The target was a four-helix bundle protein from the archaeal class Methanomicrobia, possibly one domain of a longer chain. Its binding site was a mostly helical surface where hydrophobic side chains lay among charged ones, and the binder was a 63-residue miniprotein.

Target sequence: MEGGVKMGFLSLDGIFKQRRTRYEMSEDEKFYLMNCSDLLAEIMSVIDGVVVMHDFFWEKVGEGKYEKEMRKCGDAAKSTLSQAEYIKAPDRFKEMHEHLVKGLKYLEDSYKESVVYLADRQREHIARAIELALLGSAELRDGNRQWEKVKAKAKKEGSE

Starting binder: MSEAVAEIIRKFVEAIYDGIDPDEALEEAEEILKENGDDEDKEDVLELLKSAAKPLEKIFKEE

Structure prediction before any mutation:
């Protein structure tokens, strides 16, 4: 029902399930995907239902807890973004990686904007935060689409 | 993500913030996506906007 919370972002099933699918990959590519899988697992526990979380936390948890959770999520997003920017993506995954980094930048800014809301209670900050979360989600979905293209190309080449 | 898709997302949030009915905002977003010709992520973007529509309306109608 609230399926949007279920991670239309980056189909983690698509990325994690590559472990079940046999591909012709170099060791660098395998290492890259393991690193991205770890980063995504960390951030996905944070960004699950960003839109729903803004709705819930704004009304349900009170100011102190809302601020604490948004700062915690923002710190996690900042740390994940820094790690993603450090990773050198193999050529086949460069486009996917660009989407990952761009999506993480949007998500970090979303949490920052949510914290800014507490300074003056202007609802425009929440509108901006949700806009940023949607932009981040769209970028991450583009990244997953690039991953699907890599998988399809590898499968085609392997059958020849 | 194309800049056209990013602008559709921004306009969608702005429309609901300005009080436009979410169903009307969704219809407009869908029409613009159809006109772009870049359908690669059309269904994903629409699903994303549909999931956000009701929470956005709720948030902006509260004070």
């Amino acid at each position: 029902m609230e399926g949007g919370v279920k991670m239309g972002f980056l189909s983690l099933d698509g990325i994690f399930k590559q472990r079940r699918t046999r591909y012709e990959m170099s060791e660098d590519e395998k290492f890259y995907l393991m690193n991205c899988s770890d980063l995504l697992a960390e951030i996905m526990s944070v960004i699950d239902g960003v839109v729903v979380m803004h709705d819930f936390f704004w009304e349900k948890v009170g100011e102190g807890k809302y601020e604490k959770e948004m700062r915690k999520c923002g710190d996690a997003a900042k740390s994940t973004l820094s790690q993603a920017e450090y990773i050198k993506a193999p050529d086949r995954f460069k486009e996917m990686h660009e989407h990952l980094v761009k999506g993480l930048k949007y998500l970090e800014d979303s949490y920052k904007e949510s914290v800014v809301y507490l300074a003056d209670r202007q609802r425009e900050h929440i509108a901006r935060a949700i806009e940023l979360a949607l932009l981040g989600s769209a970028e991450l979905r583009d990244g997953n689409r690039q991953w699907e293209k890599v998988k399809a190309k590898a499968k085609k080449e392997g059958s020849e | 993500m194309s800049e056209a898709v990013a602008e559709i997302i921004r306009k969608f949030v702005e429309a609901i913030y300005d009080g436009i009915d979410p169903d009307e905002a969704l219809e407009e977003a869908e029409e613009i996506l159809k006109e772009n010709g870049d359908d690669e992520d059309k269904e994903d973007v629409l699903e994303l906007l549909k999931s956000a529509a009701k929470p956005l309306e709720k948030i902006f109608k509260e004070e």

The binder's first and third helices lay against target residues running from Arg123 to Lys149, with further contacts around Trp58. All structures and binding effects described here came from computation, not experiment. Each variant was built on the best design so far, called the reference, and compared with it. Mutations always refer to the binder.

The first mutation was Val13 to His, in helix 1, where valine rested against the target's Ala127 and Glu131. It was predicted to be strongly deleterious. No reliable binding pose emerged, perhaps because a larger, polar ring fitted poorly in the space beside the alanine.

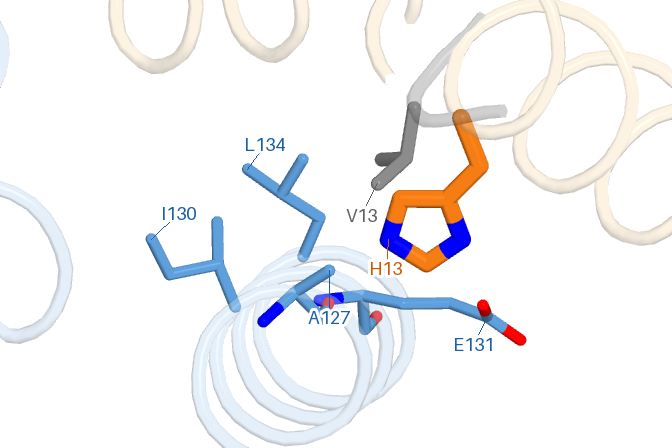
Val13 to His, overlaid on the reference pose near target Ala127, Ile130, Glu131 and Leu134, with the old side chain gray, the new one orange and target residues blue. Dashes in these pictures mark polar contacts in a single prediction; the description keeps to bonds found in a majority of the models.

In helix 3, Ala52 touched the target's Leu134 and was changed to Ile. Computed binding went down sharply. The complex could not be modelled with confidence, and the branched side chain may have needed more room than this hydrophobic contact allowed.

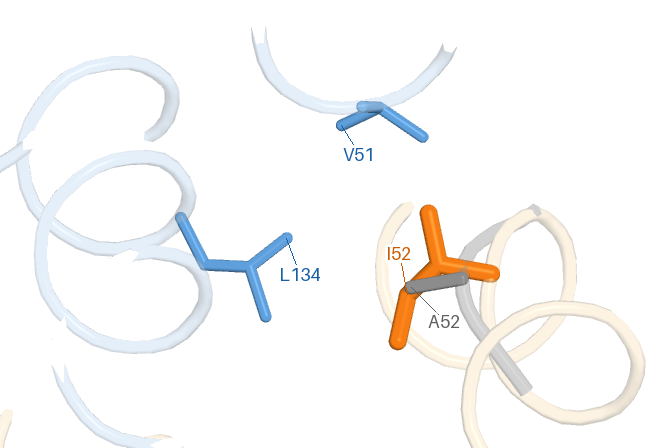
Ala52 to Ile, with target Val51 and Leu134.

Lys58 to Asn replaced a helix 3 residue that formed a salt bridge with the target's Glu59. The change was predicted to be neutral, and the reference stayed. Asparagine made no lasting contact, suggesting that the salt bridge had contributed little.

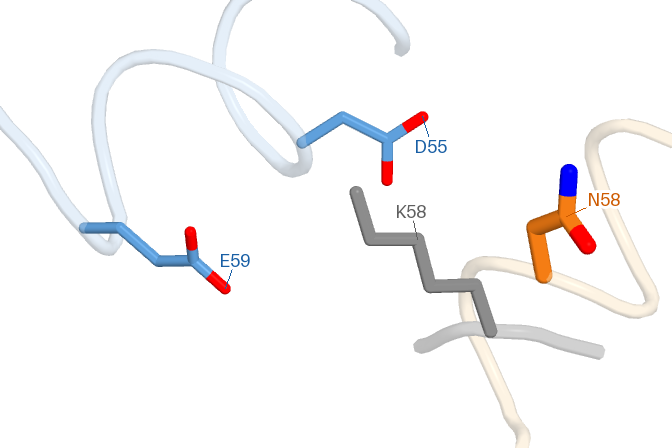
Lys58 to Asn, with target Asp55 and Glu59.

Tyr17 to Phe was paired with Glu47 to Phe. The tyrosine lay against the target's Arg123, Glu124 and Ala127, while the glutamate only grazed Arg141. This variant was expected to be a much weaker binder. It had no dependable pose, and the loss of a hydroxyl could not be separated from the exchange of a charge for an aromatic ring.

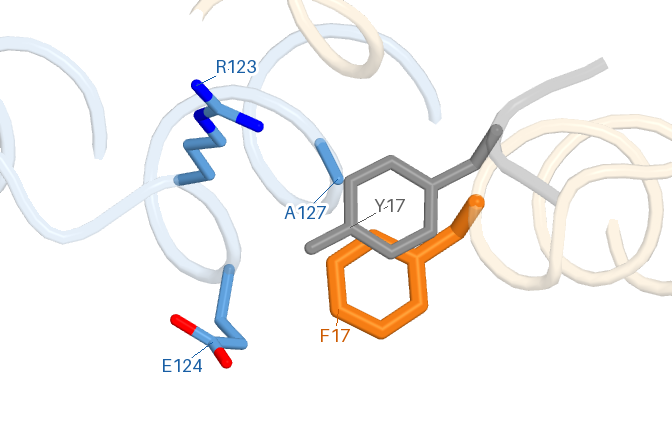
Tyr17 to Phe, with target Arg123, Glu124 and Ala127.

Met1 to Tyr altered the binder's N-terminus, which contacted the target's Leu135 and Glu139 and made backbone hydrogen bonds to Glu139 and Asp142. The mutation was expected to reduce affinity greatly. The binder could not be placed reliably, possibly because a broad ring could not settle where flexible methionine had.

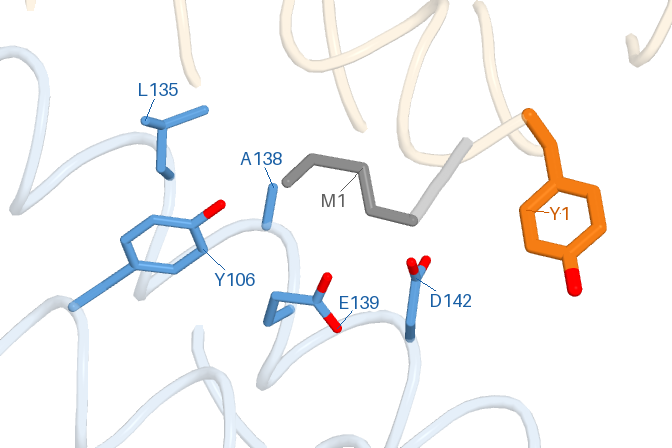
Met1 to Tyr, overlaid on the reference pose near target Tyr106, Leu135, Ala138, Glu139 and Asp142.

Arg10, in helix 1, leaned on the target's Glu131 and formed a salt bridge with it, while sitting near the like-charged Arg128. With Arg10 changed to Trp, the binder was predicted to bind far more weakly. No convincing pose remained. Lost charge pairing or added bulk probably outweighed any relief from repulsion.

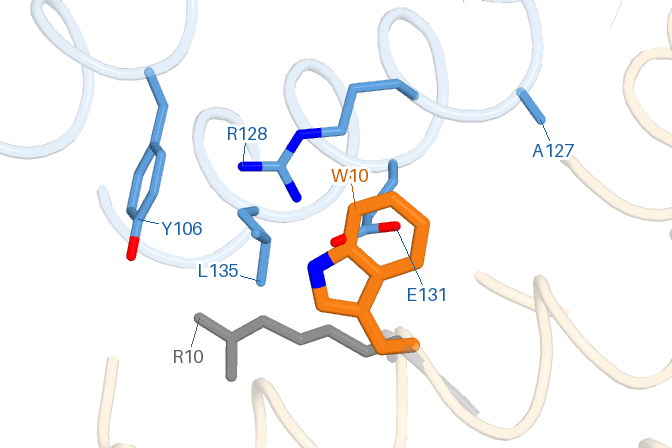
Arg10 to Trp, overlaid on the reference pose near target Tyr106, Ala127, Arg128, Glu131 and Leu135.

Asp44 to Tyr and Leu56 to His came together in helix 3. The aspartate had a backbone hydrogen bond with the target's Arg141 and a salt bridge with Arg145, and the leucine nestled against Ile130. Computed binding fell steeply, leaving the pose uncertain. Either removing the charge or making a hydrophobic contact polar could have been responsible.

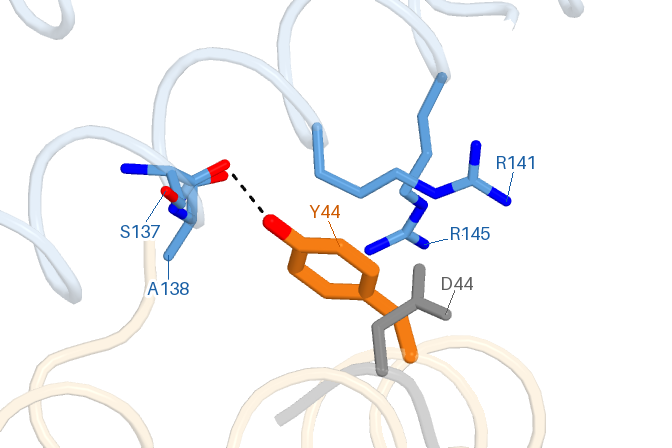
Asp44 to Tyr, with target Ser137, Ala138, Arg141 and Arg145.

Another variant combined Asp41 to Lys with Glu47 to Gln. Asp41 sat close to the target's similarly charged Asp142, and Glu47 brushed Arg141. The pair was predicted to be deleterious. Lys41 formed a salt bridge with Asp142 and lay against Arg145, while Gln47 still only skimmed Arg141. These contacts did not explain the decline, though both mutations made the binder more positive near target arginines.

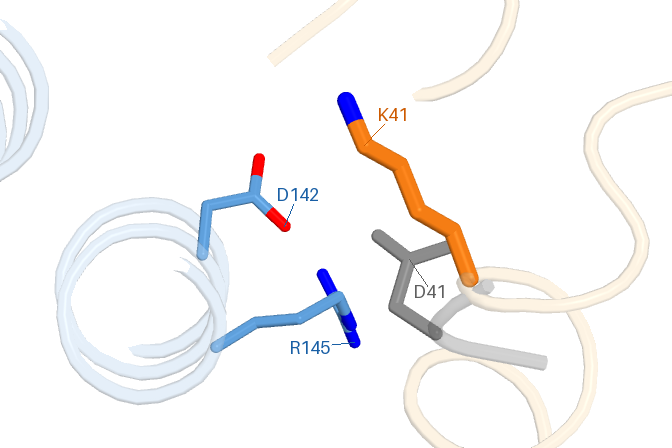
Asp41 to Lys, with target Asp142 and Arg145.

Ala6 to Glu lengthened a helix 1 side chain that had scarcely reached the target's Leu135. It was expected to enhance affinity, and this variant became the reference. Glu6 now rested against Leu135, probably because its methylene groups spanned a gap that alanine had left open.

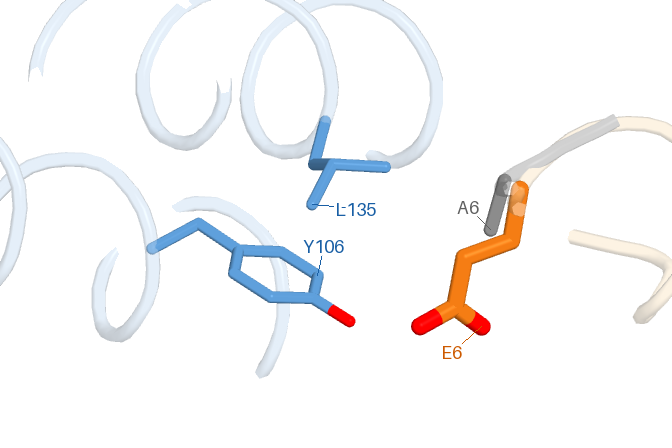
Ala6 to Glu, with target Tyr106 and Leu135.

With Glu6 in place, Glu62 to Lys reversed a charge in the binder's tail, near the target's Glu59. Computed binding was essentially unchanged, so the mutation was not kept. Lysine found no steady partner, suggesting that charge mattered little at this edge.

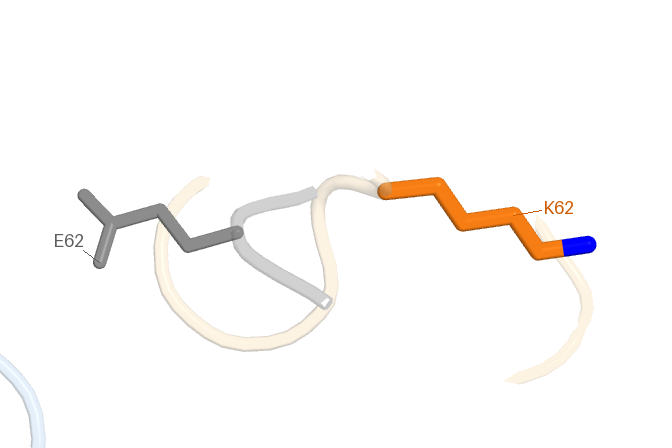
Glu62 to Lys, with the reference overlaid on the new pose and no target residue near enough to draw.

Met1 to Tyr was tried again on the Glu6 reference, where methionine still touched the target's Leu135 and Glu139 and its backbone bonded to Glu139 and Asp142. It was predicted to be strongly deleterious. Tyr1 lay against Asp142 but lost the other contacts and the hydrogen bonds. Gains elsewhere, including a hydrogen bond from Glu6 to the target's Tyr106, apparently could not make up for a displaced N-terminus.

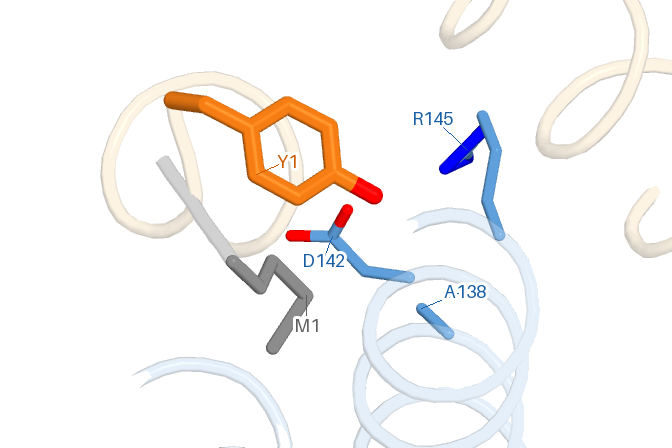
Met1 to Tyr, with the reference overlaid on the new pose near target Ala138, Asp142 and Arg145.

Leu48 to Trp enlarged a helix 3 residue seated among the target's Phe9, Leu134, Ser137 and Ala138. The result was expected to be a far weaker binder. Tryptophan kept Ser137 and Ala138 and reached Arg141, but lost Phe9 and Leu134, while binder Asp44 switched its salt bridge from Arg145 to Arg141. The ring seemed too large to enter the hydrophobic recess.

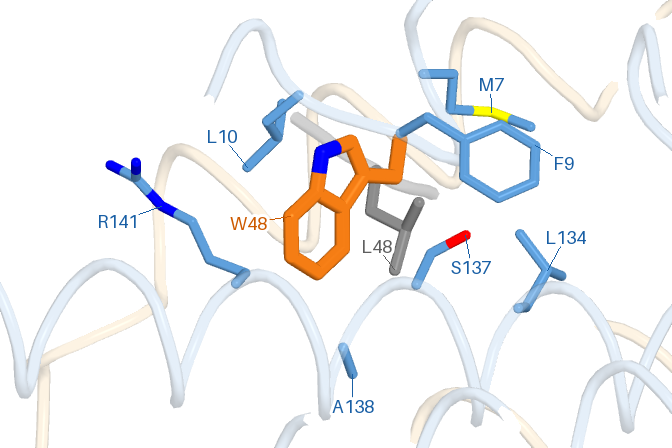
Leu48 to Trp, with target Met7, Phe9, Leu10, Leu134, Ser137, Ala138 and Arg141.

Met1 to Pro was combined with Asp41 to Ser. Methionine had its usual contacts with the target's Leu135, Glu139 and Asp142, and Asp41 paired with Arg145 while lying near Asp142. This variant was predicted to bind more tightly and became the reference, keeping Glu6.

Pro1 sat against the target's Ala138 and Glu139 without the old hydrogen bonds, and Ser41 only brushed Asp142 and Arg145. Binder Glu6 gained a salt bridge with Lys102 and a hydrogen bond with Tyr106. A compact terminus and reduced repulsion were both plausible reasons, but neither mutation was tested alone.

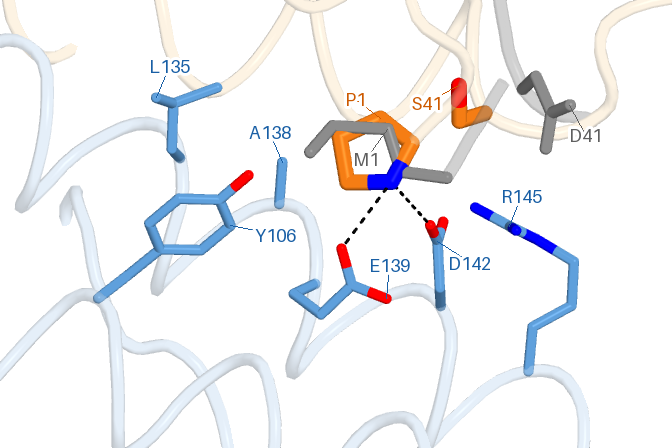
Met1 to Pro and Asp41 to Ser, with target Tyr106, Leu135, Ala138, Glu139, Asp142 and Arg145.

Val13, still against the target's Ala127 and Glu131, was next changed to Trp. Computed binding dropped sharply. As with histidine, no trustworthy pose was found, pointing to a space too tight for either ring.

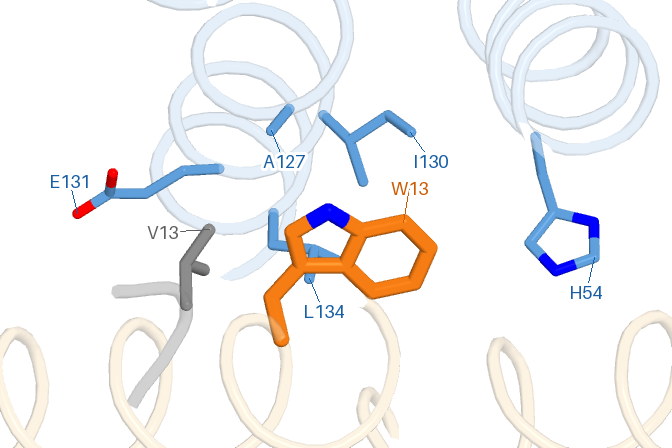
Val13 to Trp, with target His54, Ala127, Ile130, Glu131 and Leu134.

Asp44 to Gly removed a side chain that lay along the target's Arg141 and formed a salt bridge with Arg145. The mutation was expected to reduce affinity substantially. Glycine hardly reached Arg141, and binder Glu6 also lost its bridge to Lys102. The missing acid was a likely cause, although glycine may also have loosened the helix.

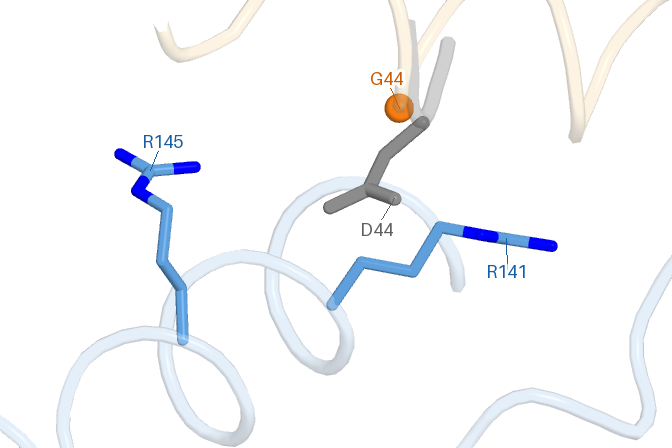
Asp44 to Gly, with target Arg141 and Arg145.

Ser51 to Thr added a methyl group in helix 3, opposite the target's Gly8. It was predicted to be neutral and was not carried forward. Threonine kept the Gly8 contact, so either small side chain seemed to fit, even though binder Glu47 lost a salt bridge with Arg141 and Ala52 lost touch with Leu134.

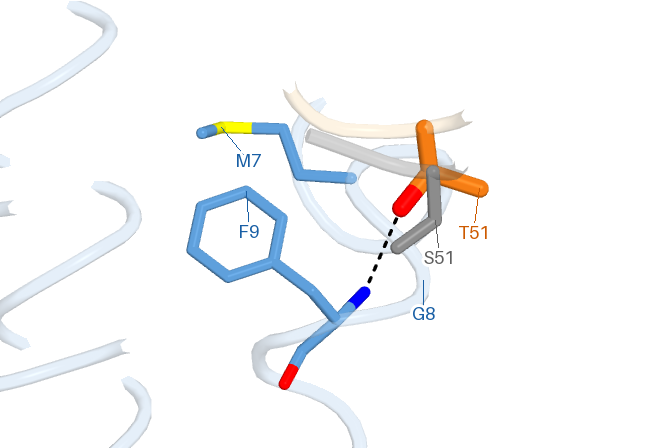
Ser51 to Thr, with target Met7, Gly8 and Phe9.

Asp44 to Ile and Glu47 to Ser replaced acids that formed salt bridges with the target's Arg145 and Arg141, respectively. The variant was predicted to bind much more weakly. Ile44 kept the aspartate's contact with Arg141, but Ser47 had no stable partner. Binder Asp38 and Glu40 paired with Arg145 instead, while Glu40 lost Lys149. The new pairings seemed poor substitutes, though the two mutations' shares were unresolved.

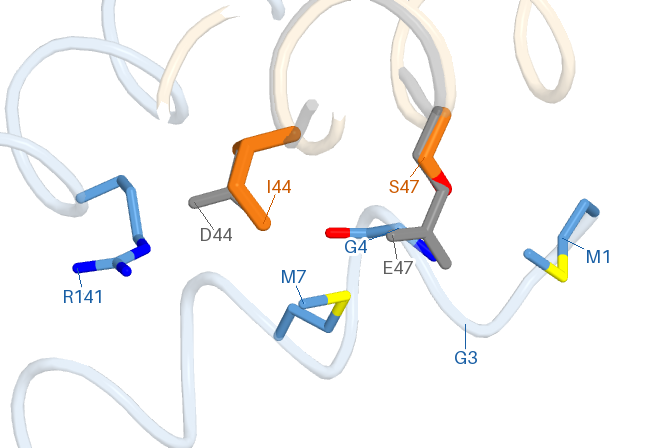
Asp44 to Ile and Glu47 to Ser, with the reference overlaid on the new pose near target Met1, Gly3, Gly4, Met7 and Arg141.

Leu48 to Ser put a small polar residue where leucine met the target's Phe9, Ser137, Ala138 and Arg141. Computed binding went down a long way. Serine made only glancing contacts, and binder Glu47 lost its bridge to Arg141. Together with the tryptophan result, this suggested a recess that needed filling with a medium-sized hydrophobic side chain.

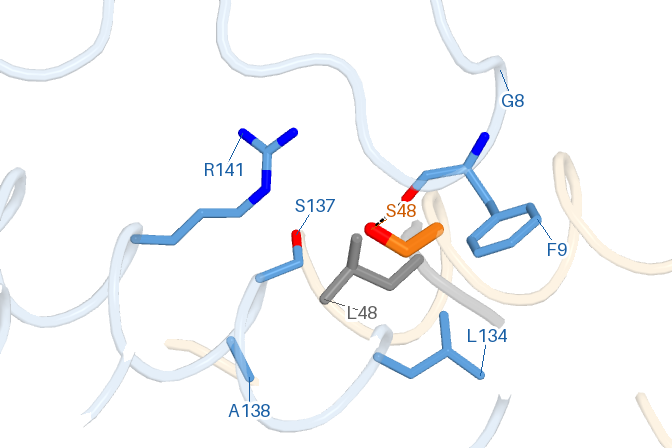
Leu48 to Ser, with target Gly8, Phe9, Leu134, Ser137, Ala138 and Arg141.

Asp23 to Glu was paired with Ser41 to Asp. Asp23, in helix 2, had no regular target contact, and Ser41 lightly touched the target's Asp142 and Arg145. The combination was predicted to be deleterious. Glu23 remained without a partner, while Asp41 again sat near Asp142. Renewed repulsion was the likelier reason, although an effect of Glu23 could not be excluded.

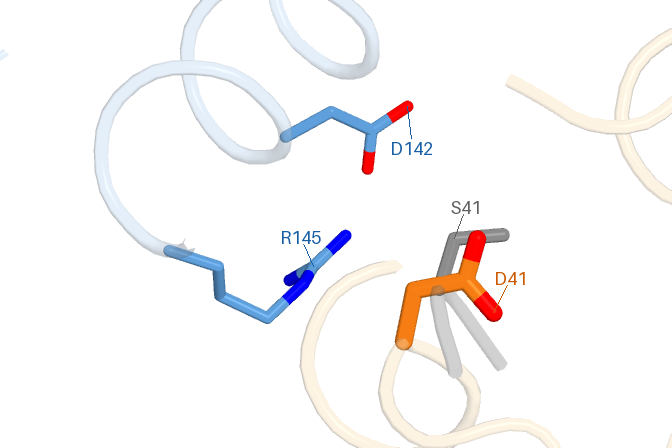
Ser41 to Asp, with target Asp142 and Arg145.

The best design overall therefore carried Met1 to Pro, Ala6 to Glu and Asp41 to Ser. It was expected to be a much stronger binder than the starting design, and its interface was modelled with confidence.

Final binder: PSEAVEEIIRKFVEAIYDGIDPDEALEEAEEILKENGDDESKEDVLELLKSAAKPLEKIFKEE

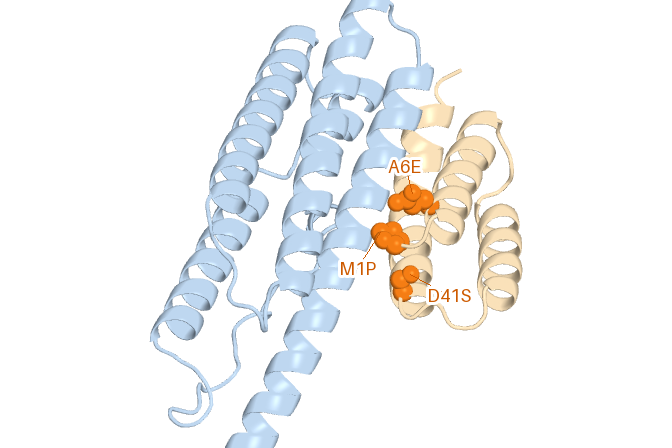
The final complex, with the target pale blue, the binder pale orange and side chains differing from the start as orange spheres.

The predictions favored a closely fitted hydrophobic center: Leu48 in the recess by the target's Phe9 and Ala138, compact Val13 against Ala127, and small Ala52 against Leu134. Binder Ile9, Tyr17, Leu56, Ile59 and Phe60 extended this surface, though none was mutated alone.

Around that center, the predictions favored Glu6, long enough to lie on the target's Leu135 and reach Lys102 and Tyr106, along with Arg10 opposite Glu131 and Asp44 opposite Arg145. Binder Glu40 and Glu47 added salt bridges to Lys149 and Arg141. Compact Pro1 and uncharged Ser41 were favored as a pair, while binder positions 51, 58 and 62 tolerated the changes tried.

The changes to avoid, by these predictions, were large rings at binder positions 1, 10, 13 and 48, extra bulk at 52, a small polar residue at 48, loss of the acid at 44 and, less certainly, either charge at 41. Above all, this target appeared to want side chains of the right size at the center, with complementary charges along the rim.